# Tuning a Minibinder Against the Regulatory Protein ArsR

The target is the regulatory protein ArsR from the Bacteroidota/Chlorobiota group, and the sequence used may represent a single domain.

Target sequence: MTHTRDIFQAIADPTRRQIIGMLAQKSLNVNAIAKEFAITRQAVSLHVQLLNDCGLITIRQQGRERYCEAKLEKLKEVTDWVDQYRKYWDNQFDSLESYLAKIQKK

Starting minibinder, 94 residues: SEEALKRRLASILVSEEDPGIADEVEKLSKEQVIALLNFYANMLAFAARQIEKKHGSGGYSKEEVAGLIELLFELVALLFRIEISKIIRKVLAQ

The predicted pose of the binder on its target:
Amino acid sequence: MTHTRDIFQAIADPTRRQIIGMLAQKSLNVNAIAKEFAITRQAVSLHVQLLNDCGLITIRQQGRERYCEAKLEKLKEVTDWVDQYRKYWDNQFDSLESYLAKIQKK
Amino acid sequence: SEEALKRRLASILVSEEDPGIADEVEKLSKEQVIALLNFYANMLAFAARQIEKKHGSGGYSKEEVAGLIELLFELVALLFRIEISKIIRKVLAQ
């Protein structure tokens, strides 16, 4: 399956979001990631594989260890959605401010 | 009750970065609090419809859709806190 799911599917899981957040700060191997979460190394490996398949991380071999590194440019699809959502509300925030000022508490 | 409405709005707006917003909420009228709560509900409803349009027919599991809804509601709450705290303070300063 390509199935790999798209970027939104990959970040729907809160554990995967936390893993991305850690990797955005520094590269880590699977053991280090598992140490930070109360989950098995096997569970981390499944999450990491899914993130790698959708392009949110890359996995690099360094000696006997495989290190995961965040590839945050792929999150542009998410940030584009957030930006469109925010822009939709910009004018409505201005209208709300005006309305609240009009009915000012007295 | 006005107290319950203010408590609800404050619970949405209070964060570690702005614990004092609760005092500002107390200064609002009941009508202003209702308007703000309705605005928040509209933001959440709009986000839910966007998720449904984009992902509802695309082979997503119920758990994946629920996770996306949780993520987007967290983002909506963050945006609401940031913008509305500023608006409340501006309105009360007039």

The site is mostly helical. It combines an N-terminal patch around target Phe8 with a long stretch from Trp81 to Gln104, rich in aromatic side chains. The binder meets it with helices 3 and 4 and the loop between them. All structures and binding outcomes here are computed, not measured. Each round mutates the working design, the best variant so far, and is judged against it.

## Round 1: M43F/Q50L/G59W

For M43F/Q50L/G59W, the predicted call is weakened binding. Binder Phe43 still touches target Trp89 and Phe93, but lacks Met43's backbone hydrogen bond to target Tyr85. Binder Leu50 gains contact with target Trp81 and Tyr85, while position 59 trades a backbone hydrogen bond to target Arg5 for contact with His3. The added hydrophobic surface may not repay the lost bonds. The starting design stays.

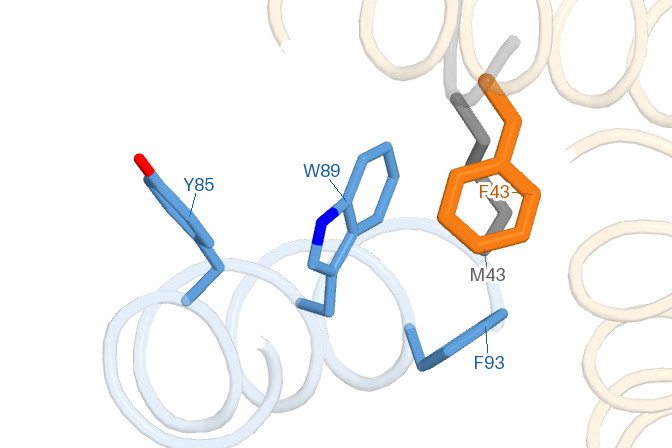
M43F beside target Tyr85, Trp89 and Phe93, with the old side chain gray, the new one orange and target residues blue. These views use one predicted model apiece and draw its polar contacts as dashes; the description keeps to bonds found in a majority of the models.

## Round 2: L28V/L68R/V76A

If L28V/L68R/V76A is introduced, the predicted verdict is little change. Binder Leu68 touches target Phe8 and Ala12, whereas arginine touches Phe8 and Trp81 and forms a salt bridge with target Asp6. Binder position 76 moves from target Tyr85 to Trp89, and position 28 remains off the interface. The whole pose shifts, with gains and losses that appear to cancel. Nothing is kept.

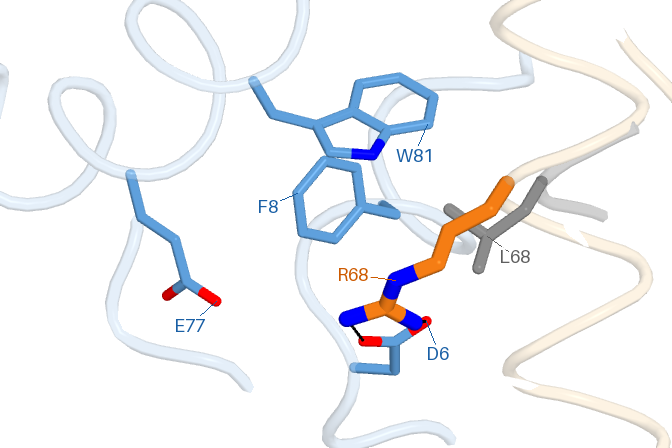
L68R near target Asp6, Phe8, Glu77 and Trp81, with the old binder overlaid on the new pose.

## Round 3: L44M/L71E/E83D

L44M/L71E/E83D brings a large predicted impairment. The variant cannot be placed reliably on the target, so its contacts are unknown. Beforehand, binder Leu71 rests against target Ile11 and Arg17, binder Glu83 meets target Phe93, and binder Leu44 grazes target Tyr85. Burying a charge at position 71 is a plausible cost, though that mutation is not isolated. All three are dropped.

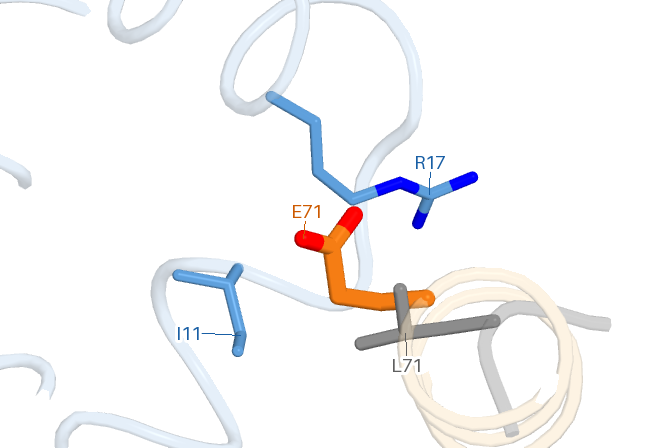
L71E with target Ile11 and Arg17.

## Round 4: Q50E/K90R

The computed call for Q50E/K90R is improved binding. Binder Lys90 hardly reaches target Glu97, but arginine forms a salt bridge with it, a pairing that suits the broad guanidinium group. Binder position 50 goes from brushing target Trp81 to lying against Tyr85. These gains seem to outweigh losses that include binder Met43's backbone hydrogen bond. Both mutations enter the working design and share the credit.

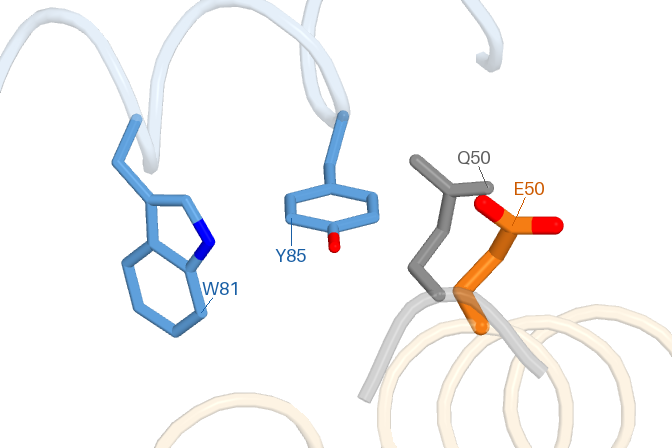
Q50E beside target Trp81 and Tyr85.

## Round 5: E50F/E64S/V91N

With E50F/E64S/V91N, binding is expected to stay about the same. Binder Phe50 extends beyond target Tyr85 to Trp81 and Gln84, but the short binder Ser64 nearly loses target Gln9 and Ala12. Binder Asn91 exchanges valine's packing against target Leu100, Ala101 and Gln104 for a hydrogen bond to that glutamine. Gains at the center may offset losses at the ends, and the working design stands.

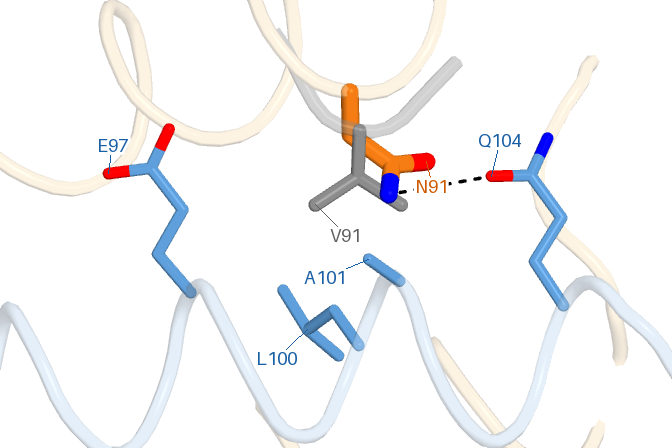
V91N among target Glu97, Leu100, Ala101 and Gln104.

## Round 6: L36I/F39Q/E50Y

L36I/F39Q/E50Y is modelled as a probable impairment. Binder Phe39 spans target Gln92, Phe93 and Leu96, of which glutamine retains only Leu96. Binder Ile36 holds target Leu100 but loses Leu96, and binder Tyr50 meets target Tyr85 just as glutamate does. Thinner hydrophobic packing along helix 3 is a likely cause. The set is discarded.

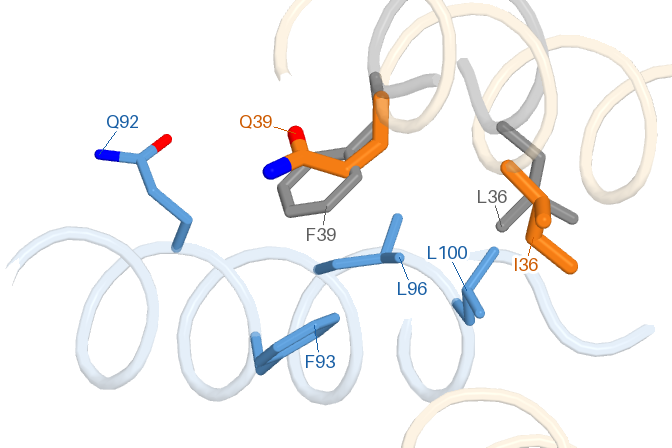
F39Q and L36I facing target Gln92, Phe93, Leu96 and Leu100.

## Round 7: H55F

For H55F, predicted binding improves on the working design. Both rings lie against target Phe8, but phenylalanine is less polar than histidine and probably makes a better partner for this nonpolar surface. Elsewhere, binder Phe39 regains target Trp89, and binder Phe46 and Glu50 engage target Tyr85 through packing and a hydrogen bond, respectively, although helix 4 loses some contacts. Because it comes alone, H55F earns the credit, and it is carried forward.

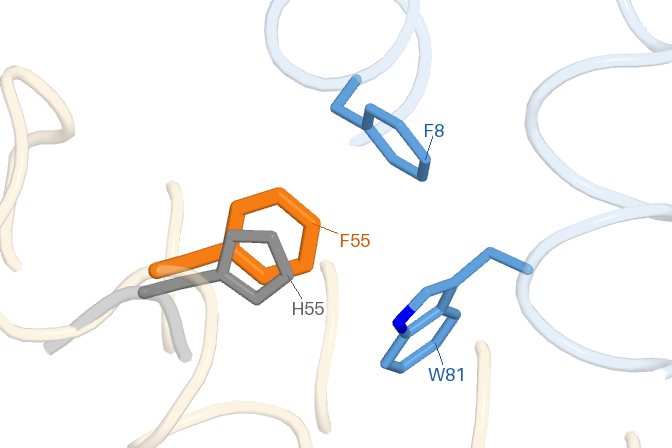
H55F next to target Phe8 and Trp81.

## Round 8: L36M/F55I/L92Y

If L36M/F55I/L92Y is introduced, the computed verdict is severe impairment. Binder Ile55 has no lasting hold on target Phe8, and binder Met36 keeps target Leu100 while losing Leu96. Binder Tyr92, like the leucine it replaces, only skims target Gln104. The result fits a need for a ring's reach at position 55, though the other mutations may contribute. None is retained.

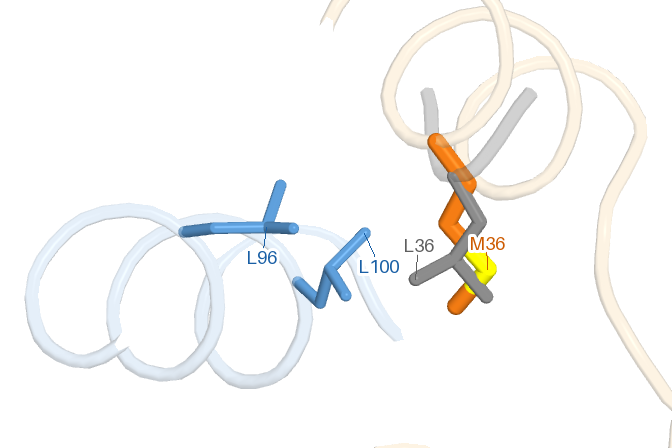
L36M beside target Leu96 and Leu100.

## Round 9: F39L/G67Y/L79F

F39L/G67Y/L79F gives a large expected loss of binding. Shrinking binder Phe39 to leucine gives up target Trp89 and Gln92. Binder Tyr67 reaches target Ala12 and Pro14 but lacks glycine's backbone hydrogen bond to target Arg17. Binder Phe79 adds target Arg86 and Trp89, yet binder Leu68 and Leu72 lose contacts, suggesting that the extra bulk disturbs the seating of helix 4. The working design is unchanged.

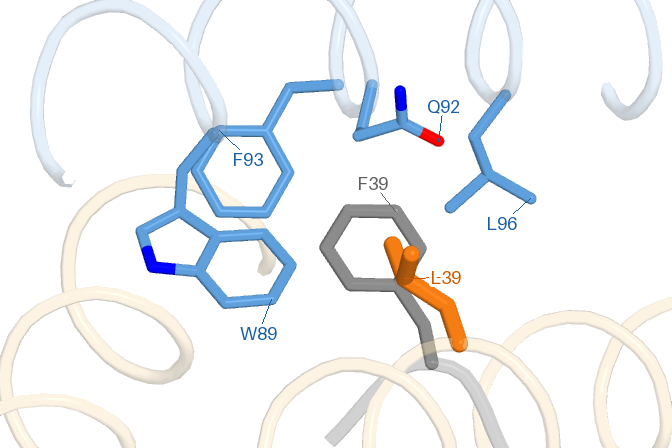
F39L with target Trp89, Gln92, Phe93 and Leu96.

## Round 10: E31I

The predicted call for E31I is essentially unchanged binding. Glutamate and isoleucine both lean on target Ile103, so a more hydrophobic side chain appears to add little at this edge of the site. The binder keeps Glu31.

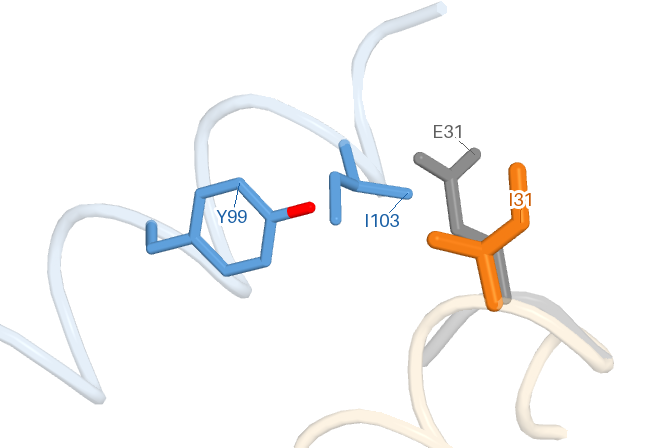
E31I near target Tyr99 and Ile103.

## Round 11: I51V/V76R/I84A

Introducing I51V/V76R/I84A is predicted to improve binding. Binder Val76 has no consistent partner in the working design, whereas the longer arginine donates a hydrogen bond to the backbone of target Val82. Binder Val51 preserves contact with target Trp81, and binder Ala84 largely withdraws from target Phe93. Binder Leu72 and Leu75 now meet target Val82, and binder Phe55 reaches target Trp81. The smaller side chains may let the helices settle, but the contributions cannot be separated. All three join the working design.

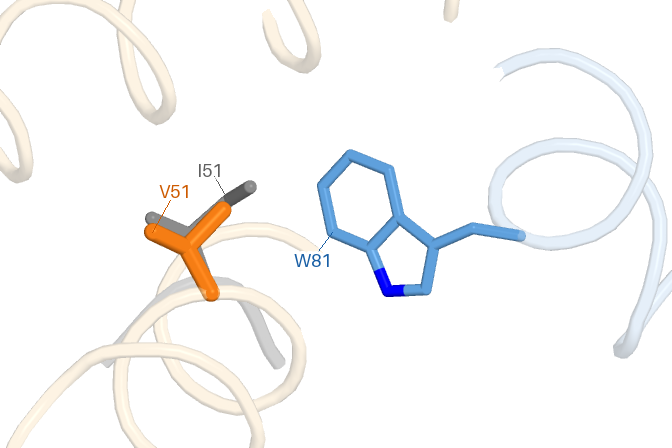
I51V against target Trp81.

## Round 12: F39M/M43D/E50W

F39M/M43D/E50W is modelled as a major impairment. Binder Met43 covers target Trp89 and Phe93, and aspartate abandons both for a hydrogen bond to target Tyr85. Binder positions 39 and 46 also lose target Trp89. Binder Trp50 spreads over target Trp81, Gln84 and Tyr85, apparently too little to make up for stripping the aromatic cluster and placing a charge beside it. The mutations are set aside.

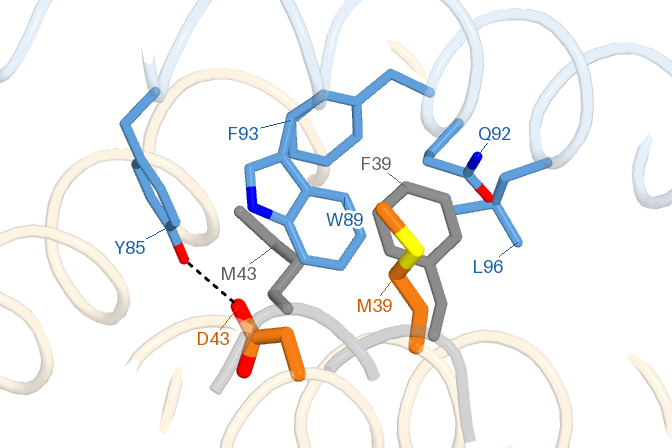
F39M and M43D among target Tyr85, Trp89, Gln92, Phe93 and Leu96.

## Round 13: L68R

For L68R alone, the computed call is greatly weakened binding. Arginine keeps target Phe8 and adds a salt bridge to Asp6 and a hydrogen bond to Gln9. However, it gives up leucine's contact with target Ala12, and binder Tyr60 and Glu64 lose packing on the same patch. The polar gains seem to cost a snug fit. This mutation is tolerated in round 2, perhaps owing to the different background and shifted pose. The binder retains Leu68.

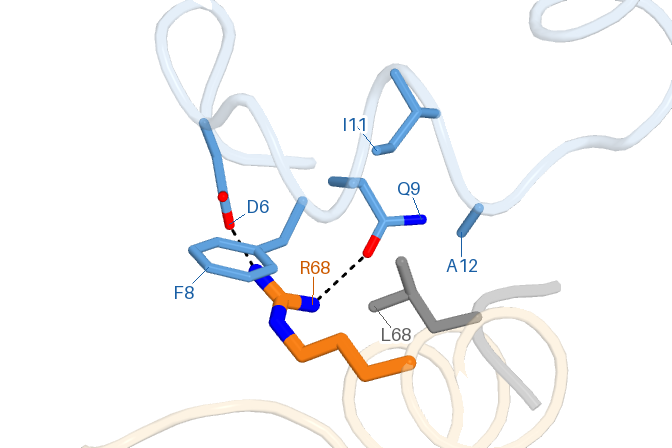
L68R with target Asp6, Phe8, Gln9, Ile11 and Ala12.

## Round 14: L68Y/L75Q/E83D

If L68Y/L75Q/E83D is introduced, predicted binding falls sharply. Binder Tyr68 still meets target Phe8 and Ala12, and binder Gln75 still meets target Val82, but both bring polar groups to nonpolar partners. Binder Asp83 keeps target Phe93 while sitting close to the like charge of target Asp90. Repulsion, crowding and the cost of shedding water could all contribute. Nothing carries forward.

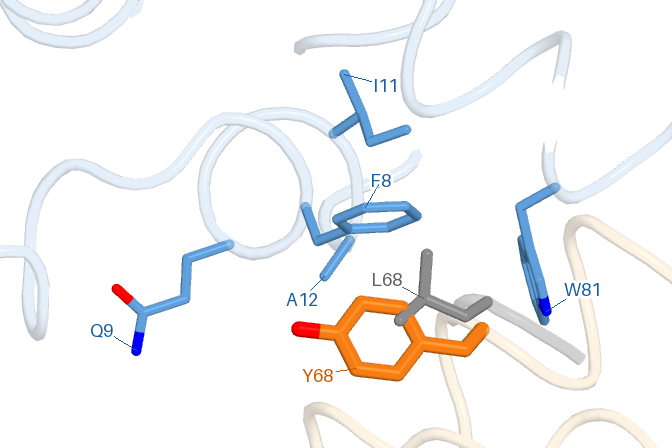
L68Y beside target Phe8, Gln9, Ile11, Ala12 and Trp81.

## Round 15: E31M/L71F

E31M/L71F is a predicted wash. Binder Phe71 retains leucine's partners, target Ile11 and Arg17, and adds Val78, Trp81 and Val82. Binder Met31 loses glutamate's hydrogen bond to target Tyr99 and scarcely reaches Ile103. The effects may cancel, or both may be small. The working design stays as it is.

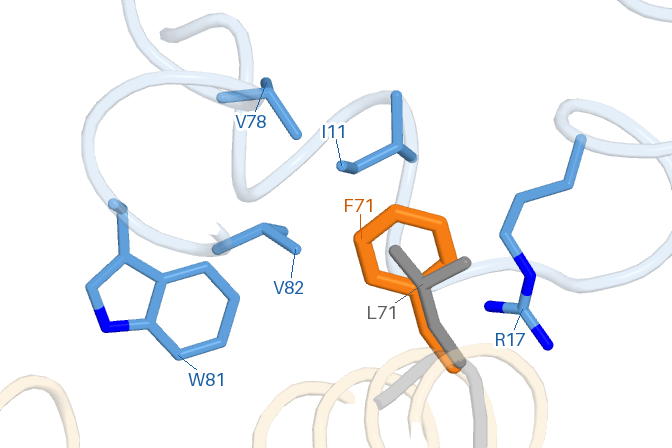
L71F among target Ile11, Arg17, Val78, Trp81 and Val82.

## Round 16: E50T/L68F

For E50T/L68F, modelled binding is far weaker. Binder position 50 switches from target Tyr85 to Trp81. Binder Phe68 keeps target Phe8 and Ala12, but binder Leu71 loses target Ile11, as in round 14, and binder Phe80 loses target Phe93. A ring at position 68 may wedge helix 4 away, although threonine could share the blame. Neither mutation is kept.

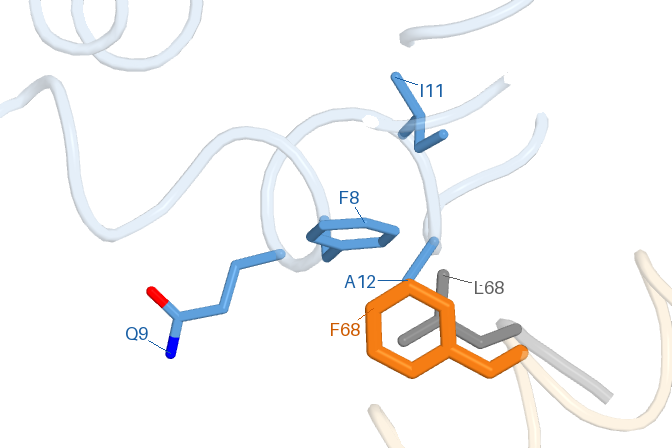
L68F facing target Phe8, Gln9, Ile11 and Ala12.

## Round 17: A22E/A41N

With A22E/A41N, the expected verdict is no real change. Binder positions 22, in helix 2, and 41, in helix 3, make no sustained target contact before or after mutation, which probably explains the indifference. Both remain alanine.

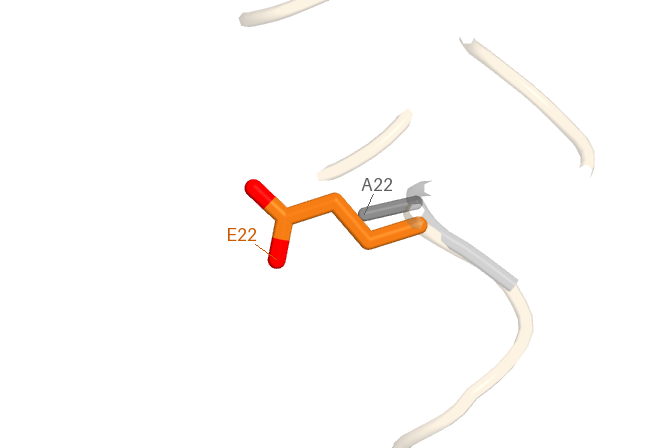
A22E, with no target residue near enough to draw.

## Round 18: E31L

E31L is computed to be a probable wash. Leucine forfeits the hydrogen bond to target Tyr99 and only grazes Ile103. Together with the isoleucine and methionine variants, this suggests that binder Glu31 contributes little overall. The mutation is not adopted.

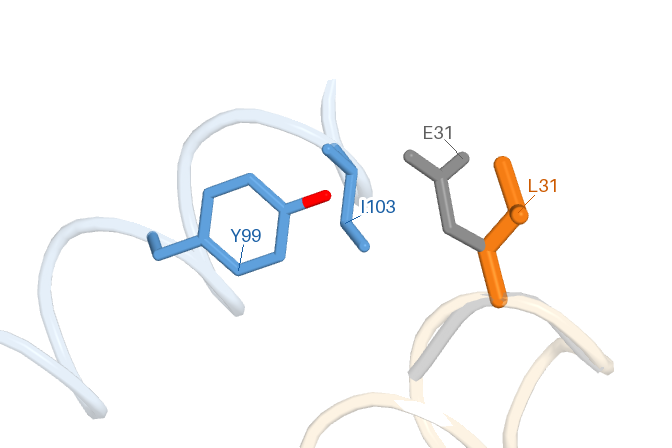
E31L beside target Tyr99 and Ile103.

## What ArsR wants from a binder

The best design is the working design from round 11. It carries Q50E/I51V/H55F/V76R/I84A/K90R and is predicted to bind far better than the start.

Final sequence: SEEALKRRLASILVSEEDPGIADEVEKLSKEQVIALLNFYANMLAFAAREVEKKFGSGGYSKEEVAGLIELLFELRALLFRIEASKIIRRVLAQ

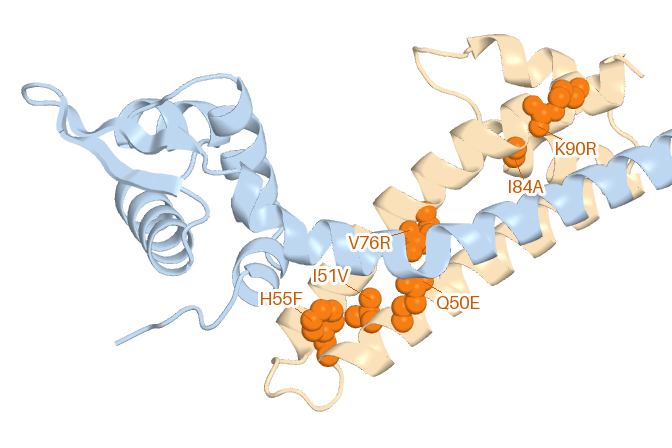
The final complex, with the target pale blue, the binder pale orange and side chains that differ from the start as orange spheres.

The predictions favor a hydrophobic face on helix 3, with binder Phe39, Met43 and Phe46 covering the aromatic cluster of target Tyr85, Tyr88, Trp89 and Phe93, and binder Leu36 against target Leu100. The clearest evidence, from single mutations, concerns the patch around target Phe8, which prefers phenylalanine to histidine at binder position 55 and, in the final pose, leucine to arginine at 68. Nonpolar side chains at binder positions 71, 72 and 75 continue this surface across target Ile11, Trp81 and Val82.

The favored polar additions come where the old side chain does little: binder Arg90 pairs with target Glu97, and binder Arg76 reaches the backbone of target Val82. Each arrives with other mutations, so its own share is uncertain. Binder positions 22, 31 and 41 tolerate the substitutions tried.

The predictions disfavor variants that remove the rings at binder positions 39 or 55, put acids at 43 or 71, shorten Glu83 to aspartate, or add bulk at 67 or 68, though most of these warnings rest on combined mutations. Across the series, a new hydrogen bond or salt bridge tends to accompany better predicted binding only when the central hydrophobic packing largely survives.